Target, a DUF327 family protein from Alteribacter: MDMIKAAGKPHTEPRTIHIKARRSGTAFQDMLQKDQEKHSRDRFDAMLLKMEDQAGRLARSGTARDLQDYKNLVADFLKTAVAFTLKREESRSGHRSGAEKVHQLVRKTDKELAALTEEVLTDQKGLSVMRRTGVIKGLLVNVYT

Starting design, an 87-residue minibinder: SIAAIPKIIHGPTSPEEVQESVDKAAEEIKELTDAKKEILKMYLKHRKESLELELEILKELEASPEDIELVKEEIKQVEELLEIAGS

Predicted structure:
């Protein structure tokens, strides 16, 4: 429910707010946009929770299977973030800063994933894995906050 | 001990560096057990997918042909390593 975030209206009142929601079509589009943003944030939150759970499994097991599952969750997040960012830029017509930021995110995350893969392949300790996956989470959380 | 992954991570900064990195990685890949080769192939396939995603972003940014070509060259290096790992 994102009407709590709508225009900061602490009072629950009057029909004049509904009536003054402008030429209705514009007010409806604003409400729809805020609802879509909340659904996207919830989706990213859920993906990060799954990723955090898998990071814990990988840190305990150190197996190739758990590494693959972790990397698949990260890849899914990145594809979602790229698609979300590029679609939003098209709607805003001409803004490219988000695409540049997500490009750097993909590159930075890939470097960390490669380092994680090396750590797993060389049997490094689980603390190393938890530290690396924590860095990756930190990078990814910034895409939608 | 496996060192092929760091060569992929460092990425190319010049054509000479790219070829030397691939040649060294190819030698190390041939020394891997079958189990380690499968893990490396999994990683390389994921790396290729990430590079293809990067190309999509670069095209949306209307990046220079030079920047796009650098990523395409990196994809070719990954494909070469995948061929070696599958042999």
């Amino acid at each position: 429910m994102d009407m709590i975030k709508a225009a900061g209206k602490p009072h629950t009142e009057p029909r004049t707010i509904h009536i003054k929601a402008r030429r209705s079509g514009t007010a409806f589009q604003d409400m729809l946009q805020k609802d879509q943003e909340k659904h996207s944030r919830d989706r990213f939150d859920a993906m990060l929770l799954k990723m955090e759970d898998q990071a814990g499994r990988l840190a305990r097991s150190g197996t190739a299977r758990d590494l693959q599952d972790y990397k698949n969750l990260v890849a899914d997040f990145l594809k979602t973030a790229v698609a979300f960012t590029l679609k939003r830029e098209e709607s805003r017509s001409g803004h490219r800063s988000g695409a540049e930021k997500v490009h750097q995110l993909v590159r930075k995350t890939d470097k960390e994933l490669a380092a994680l893969t090396e750590e797993v392949l060389t049997d490094q300790k689980g603390l190393s894995v938890m530290r690396r996956t924590g860095v990756i989470k930190g990078l990814l959380v910034n895409v939608y906050t | 001990s496996i060192a092929a992954i760091p060569k992929i991570i460092h990425g190319p900064t010049s054509p000479e560096e790219v070829q030397e990195s691939v040649d060294k990685a190819a030698e190390e890949i041939k020394e891997l057990t079958d189990a380690k080769k499968e893990i490396l192939k999994m990683y390389l396939k994921h790396r290729k997918e990430s590079l293809e995603l990067e190309l999509e972003i670069l095209k949306e940014l209307e990046a220079s042909p030079e920047d796009i070509e650098l990523v395409k060259e990196e994809i070719k290096q990954v494909e070469e390593l995948l061929e070696i790992a599958g042999s």

The target site is helical, mixing nonpolar residues such as L78, V82 and L121 with charged ones such as K79, R107 and D110. The binder meets it mainly through helix 3, with some contact from helix 1. All structures and binding outcomes here are computed by a model rather than measured.

## Round 1: position 53

Will L to Y at position 53 let the binder engage the target more strongly?

Result: No, less strongly, the model predicts. On helix 3, L53 rests against the target's L78, K79 and V82. The tyrosine variant cannot be placed reliably, perhaps because its ring is too bulky here.

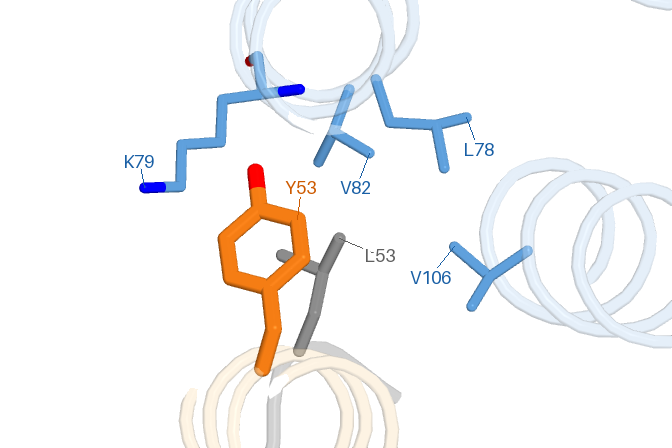
L to Y at position 53, with the old side chain gray, the new one orange, and target L78, K79 and V82 blue. Throughout, dashed lines are the polar contacts of just the one model drawn; the text goes by what most predictions agree on, which may be fewer bonds.

## Round 2: position 39

Does the variant with I to E at position 39 outperform the running best at binding?

Result: No, it is predicted to underperform. I39, on helix 3, touches the target's A64 and L121. Glutamate yields no dependable binding arrangement; a charge probably suits these nonpolar neighbours poorly.

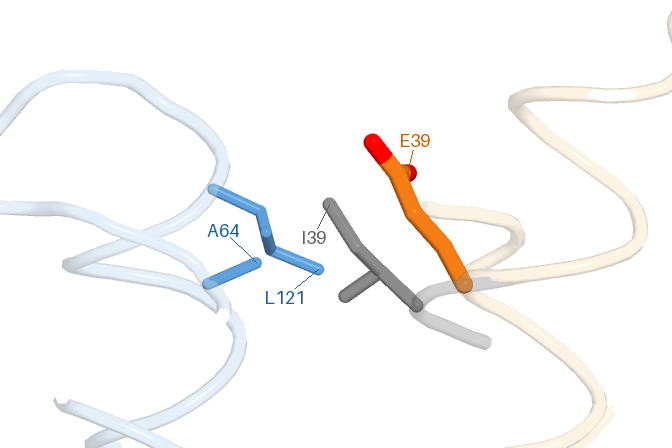
I to E at position 39, with target A64 and L121.

## Round 3: position 54

With E to Q at position 54, does the binder hold the target more tightly?

Result: Seemingly yes, by prediction, and the change is kept. On helix 3, both residues hydrogen-bond to the target's H103. Glutamine gives up a salt bridge with target R107 and meets V106, suggesting that a neutral amide suits this partly nonpolar spot.

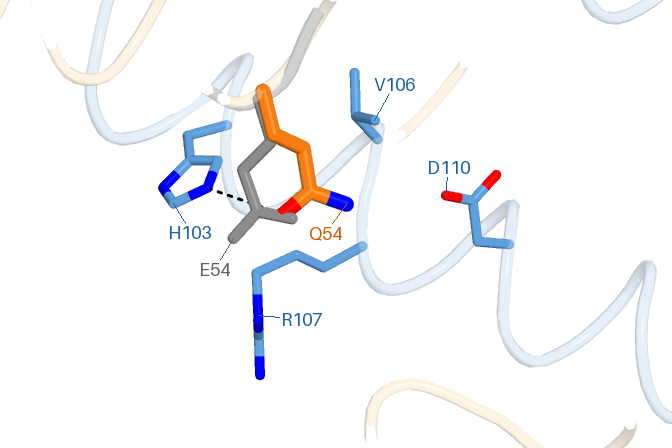
E to Q at position 54, with target H103, V106 and R107.

## Round 4: position 61

Pick the word for binding after L to D at position 61: stronger or weaker?

Result: Much weaker, as modelled. L61, on helix 3, lies against the target's R96, A99 and E100, with a backbone hydrogen bond to R96. Aspartate leaves the binder's placement uncertain, plausibly because it is too short and may repel target E100.

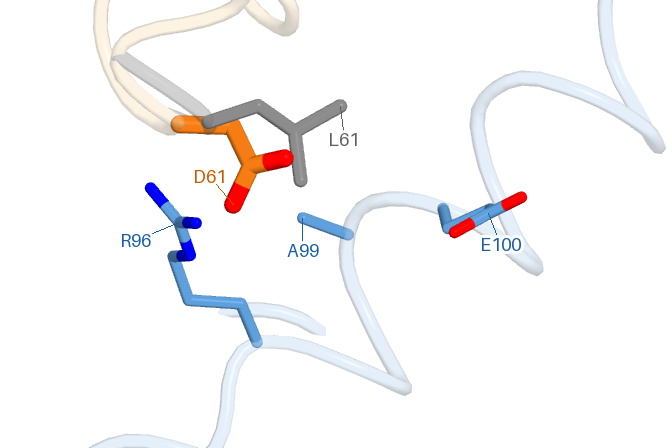
L to D at position 61, with target R96, A99 and E100.

## Round 5: position 39

Will I to L at position 39 let the binder engage the target more strongly?

Result: No, less strongly in the prediction. Both residues touch the target's A64 and L121, so the contacts do not explain the loss. Isoleucine's shape may matter as well as its nonpolar character.

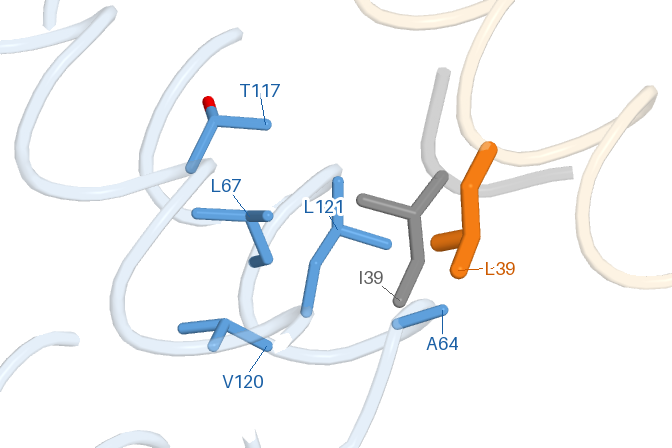
I to L at position 39, with target A64 and L121.

## Round 6: position 42

Does the variant with M to I at position 42 outperform the running best at binding?

Result: Yes, it is predicted to outperform, and I42 joins Q54 in the running best. This helix 3 residue keeps its contacts with target L67 and Q68 and adds A64. A compact, branched side chain may settle here more readily than flexible methionine.

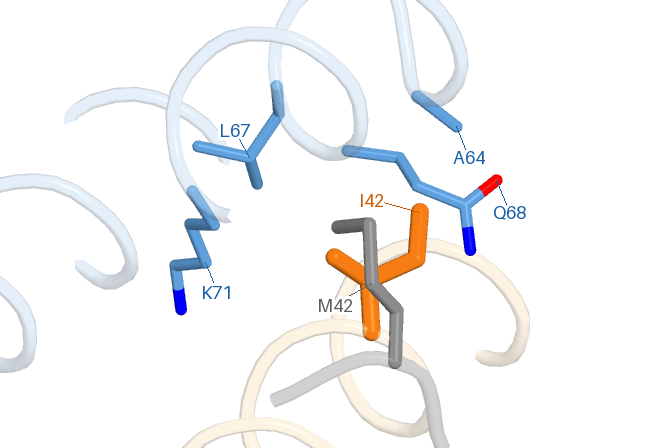
M to I at position 42, with target A64, L67 and Q68.

## Round 7: position 54

With Q to Y at position 54, does the binder hold the target more tightly?

Result: Seemingly not; its predicted grip loosens greatly. In the running best, Q54 hydrogen-bonds to the target's H103 and D110 and touches V106. The model finds no convincing fit with tyrosine, whose ring may crowd this space.

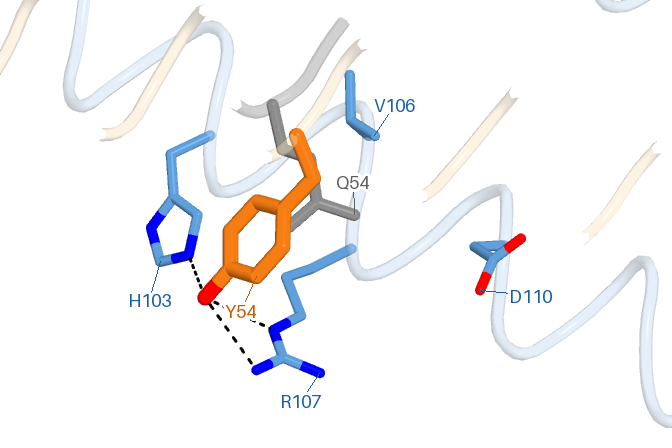
Q to Y at position 54, with target H103, V106 and D110.

## Round 8: position 53

Pick the word for binding after L to V at position 53: stronger or weaker?

Result: Weaker, as computed. Leucine reaches the target's L78, K79 and V82, whereas valine only grazes V82 and V106. Binder P6 gains contact with target E118, but valine appears too short for its own patch.

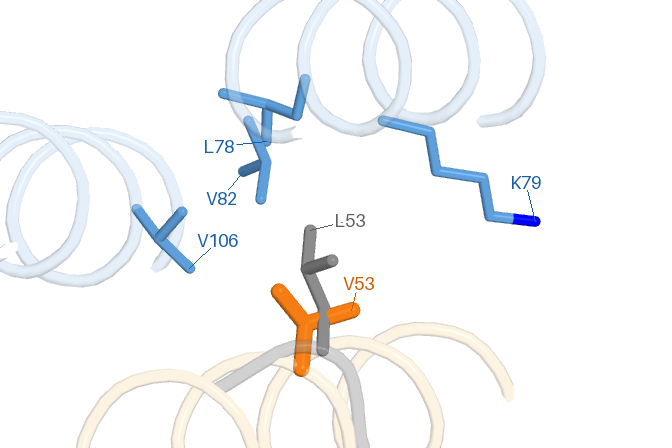
L to V at position 53, with target L78, K79, V82 and V106.

## Round 9: position 50

Will S to H at position 50 let the binder engage the target more strongly?

Result: No, far less strongly, the model predicts. On helix 3, histidine keeps serine's hydrogen bond to target D110 and adds packing against L78 and D110. Despite some gains elsewhere, binder K36 and Q54 lose hydrogen bonds to the target's L121 backbone and D110, respectively. The larger residue probably disturbs the surrounding fit.

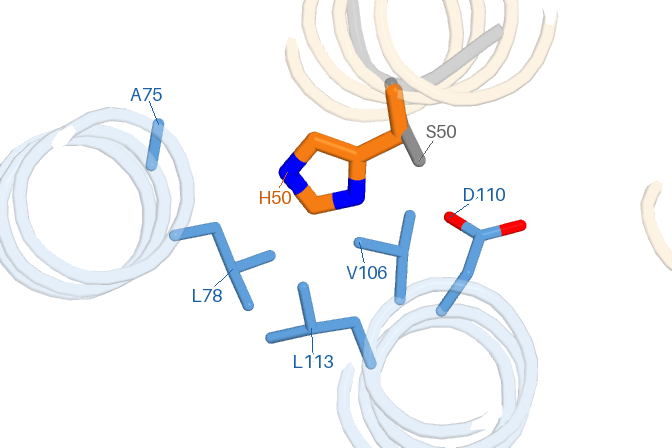
S to H at position 50, with target L78 and D110.

## Round 10: position 53

Does the variant with L to E at position 53 outperform the running best at binding?

Result: No, it is predicted to underperform by a wide margin. Glutamate retains contact with target K79 but loses L78 and V82. Together with tyrosine and valine, this suggests a need for a nonpolar side chain of leucine's size.

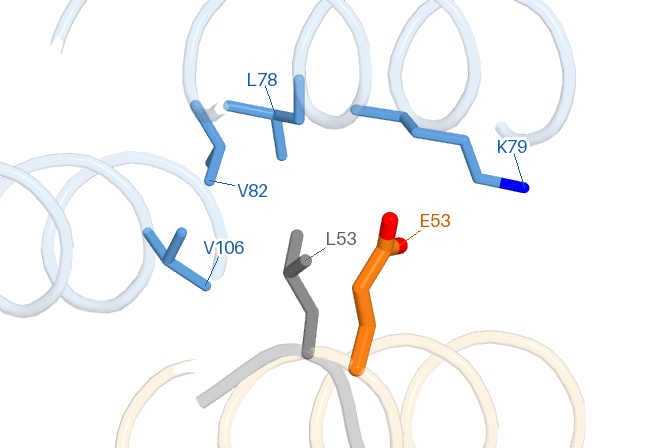
L to E at position 53, with target L78, K79 and V82.

## Round 11: position 46

With H to F at position 46, does the binder hold the target more tightly?

Result: Seemingly yes, as modelled, and F46 is carried forward. H46, on helix 3, touches the target's K71, A75 and L113 and hydrogen-bonds to D110. Phenylalanine loses that bond but touches all of these, plus V74 and L78, likely filling a largely nonpolar hollow better. Binder Y43 now hydrogen-bonds to target D110, and binder E49 gains a salt bridge with target K71.

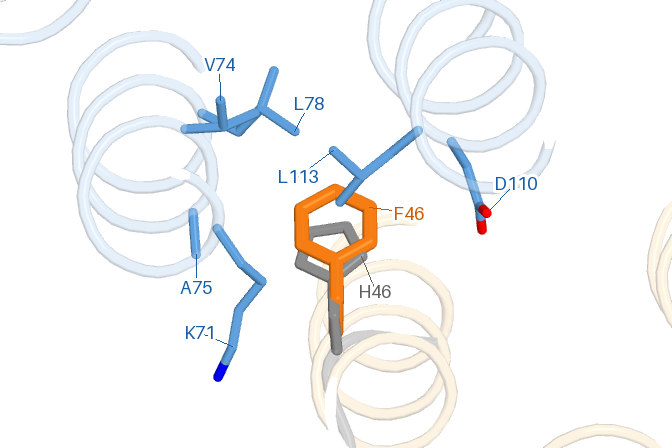
H to F at position 46, with target K71, V74, A75, L78, D110 and L113.

## Round 12: position 5

Pick the word for binding after I to P at position 5: stronger or weaker?

Result: Neither; it is predicted to be about equal, so I5 stays. The binder shifts on the target, but neither residue at this helix 1 position makes lasting contact, which may explain the tolerance.

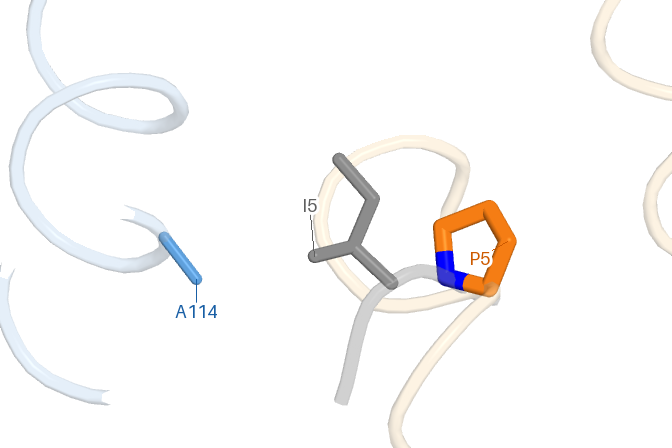
I to P at position 5, with target A114.

## Round 13: position 42

Will I to V at position 42 let the binder engage the target more strongly?

Result: No, about as strongly in the model, so I42 stays. Valine loses target A64 but keeps L67, Q68 and K71. Both side chains branch next to the backbone, which may matter more than reach.

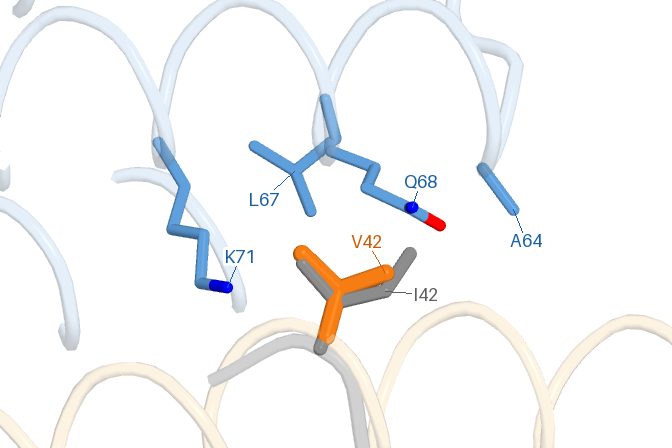
I to V at position 42, with target A64, L67, Q68 and K71.

## Round 14: position 36

Does the variant with K to E at position 36 outperform the running best at binding?

Result: Yes, it is predicted to outperform, and E36 is kept. On helix 3, lysine rests against target L121, which glutamate only brushes. Binder I39 meanwhile gains target L67 and T117 and loses V120. The benefit may be indirect, as position 36's own contacts do not explain it.

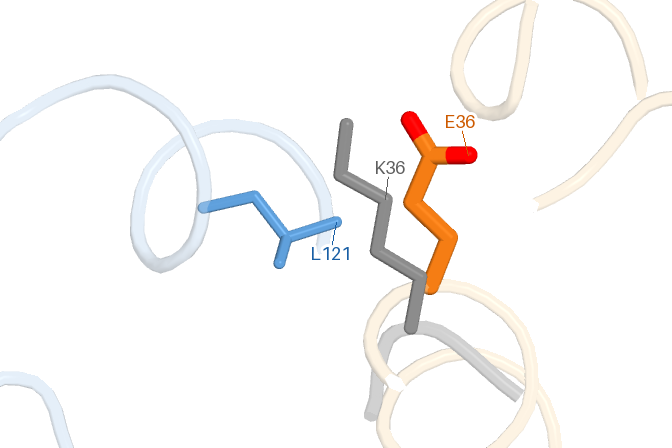
K to E at position 36, with target L121.

## Round 15: position 6

With P to L at position 6, does the binder hold the target more tightly?

Result: Seemingly not; its computed grip stays similar, and P6 remains. On helix 1, leucine keeps proline's contact with target A114 and adds E118, while binder H10 loses target K111. These effects may cancel.

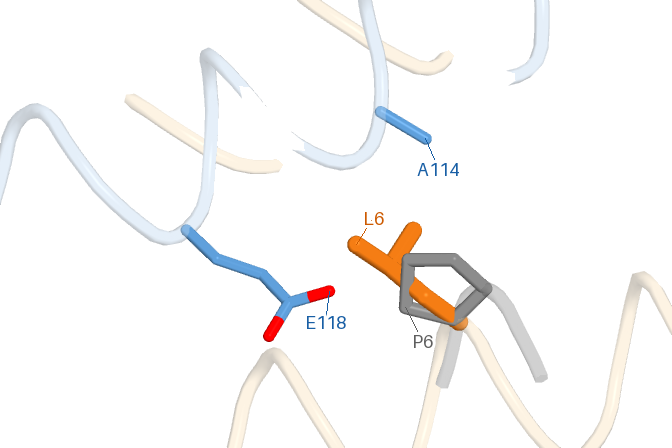
P to L at position 6, with target A114 and E118.

## Round 16: position 47

Pick the word for binding after R to E at position 47: stronger or weaker?

Result: Much weaker, by prediction. R47, on helix 3, forms a salt bridge with target D110. Glutamate instead puts a negative charge beside that aspartate, probably repelling it, and binder Y43 loses its hydrogen bond to the same residue.

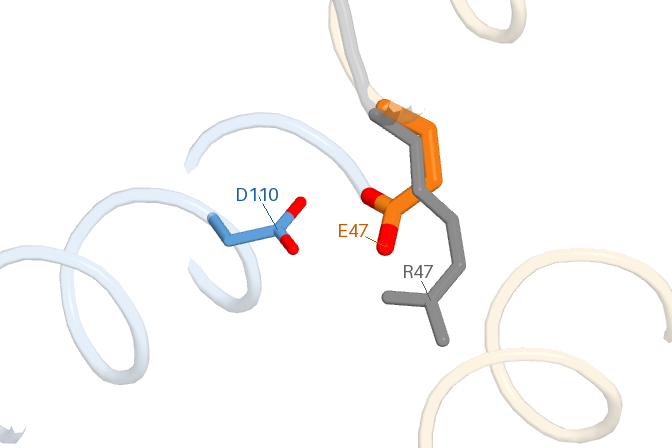
R to E at position 47, with target D110.

## Round 17: position 54

Will Q to L at position 54 let the binder engage the target more strongly?

Result: No, less strongly, as modelled. Both residues touch the target's H103, V106 and R107, but binder A3, P6 and I39 lose contact with target E118, A114 and L67, respectively. The local contacts offer no clear cause, though the variants together suggest a preference for a slim, polar, uncharged side chain.

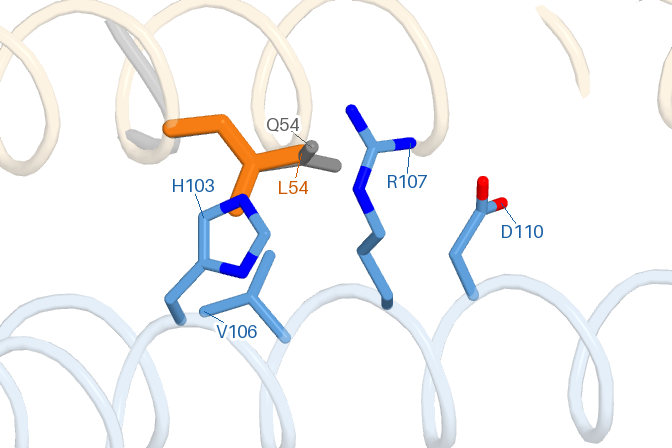
Q to L at position 54, with target H103, V106 and R107.

## What the predictions favor

The best design overall: SIAAIPKIIHGPTSPEEVQESVDKAAEEIKELTDAEKEILKIYLKFRKESLELQLEILKELEASPEDIELVKEEIKQVEELLEIAGS

It carries K to E at position 36, M to I at position 42, H to F at position 46 and E to Q at position 54. It is predicted to bind far better than the starting design, with a confidently modelled interface.

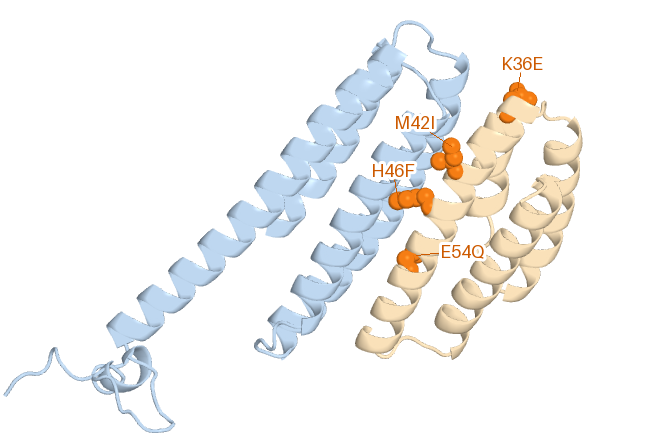
The final complex, with the target pale blue, the binder pale orange and side chains that differ from the start as orange spheres.

The predictions favor a closely fitted nonpolar stripe along binder helix 3: isoleucine at 39, isoleucine or valine at 42, phenylalanine at 46, and leucine at 53 and 61. Binder Y43 and I57 also lie against the target, though neither is varied here.

Beside that stripe, they favor polar partners for the target's D110: a positive charge at binder position 47 and a small hydrogen-bonding residue at 50, accompanied by the binder's Y43 and H10. Glutamine is the best residue tried at 54, and glutamate is preferred to lysine at 36 for less clear reasons.

In the binder, the predictions argue against negative charges at 39, 47, 53 and 61, bulky rings at 50, 53 and 54, and leucine at 54. Even conservative changes, such as leucine at 39 or valine at 53, are expected to weaken binding.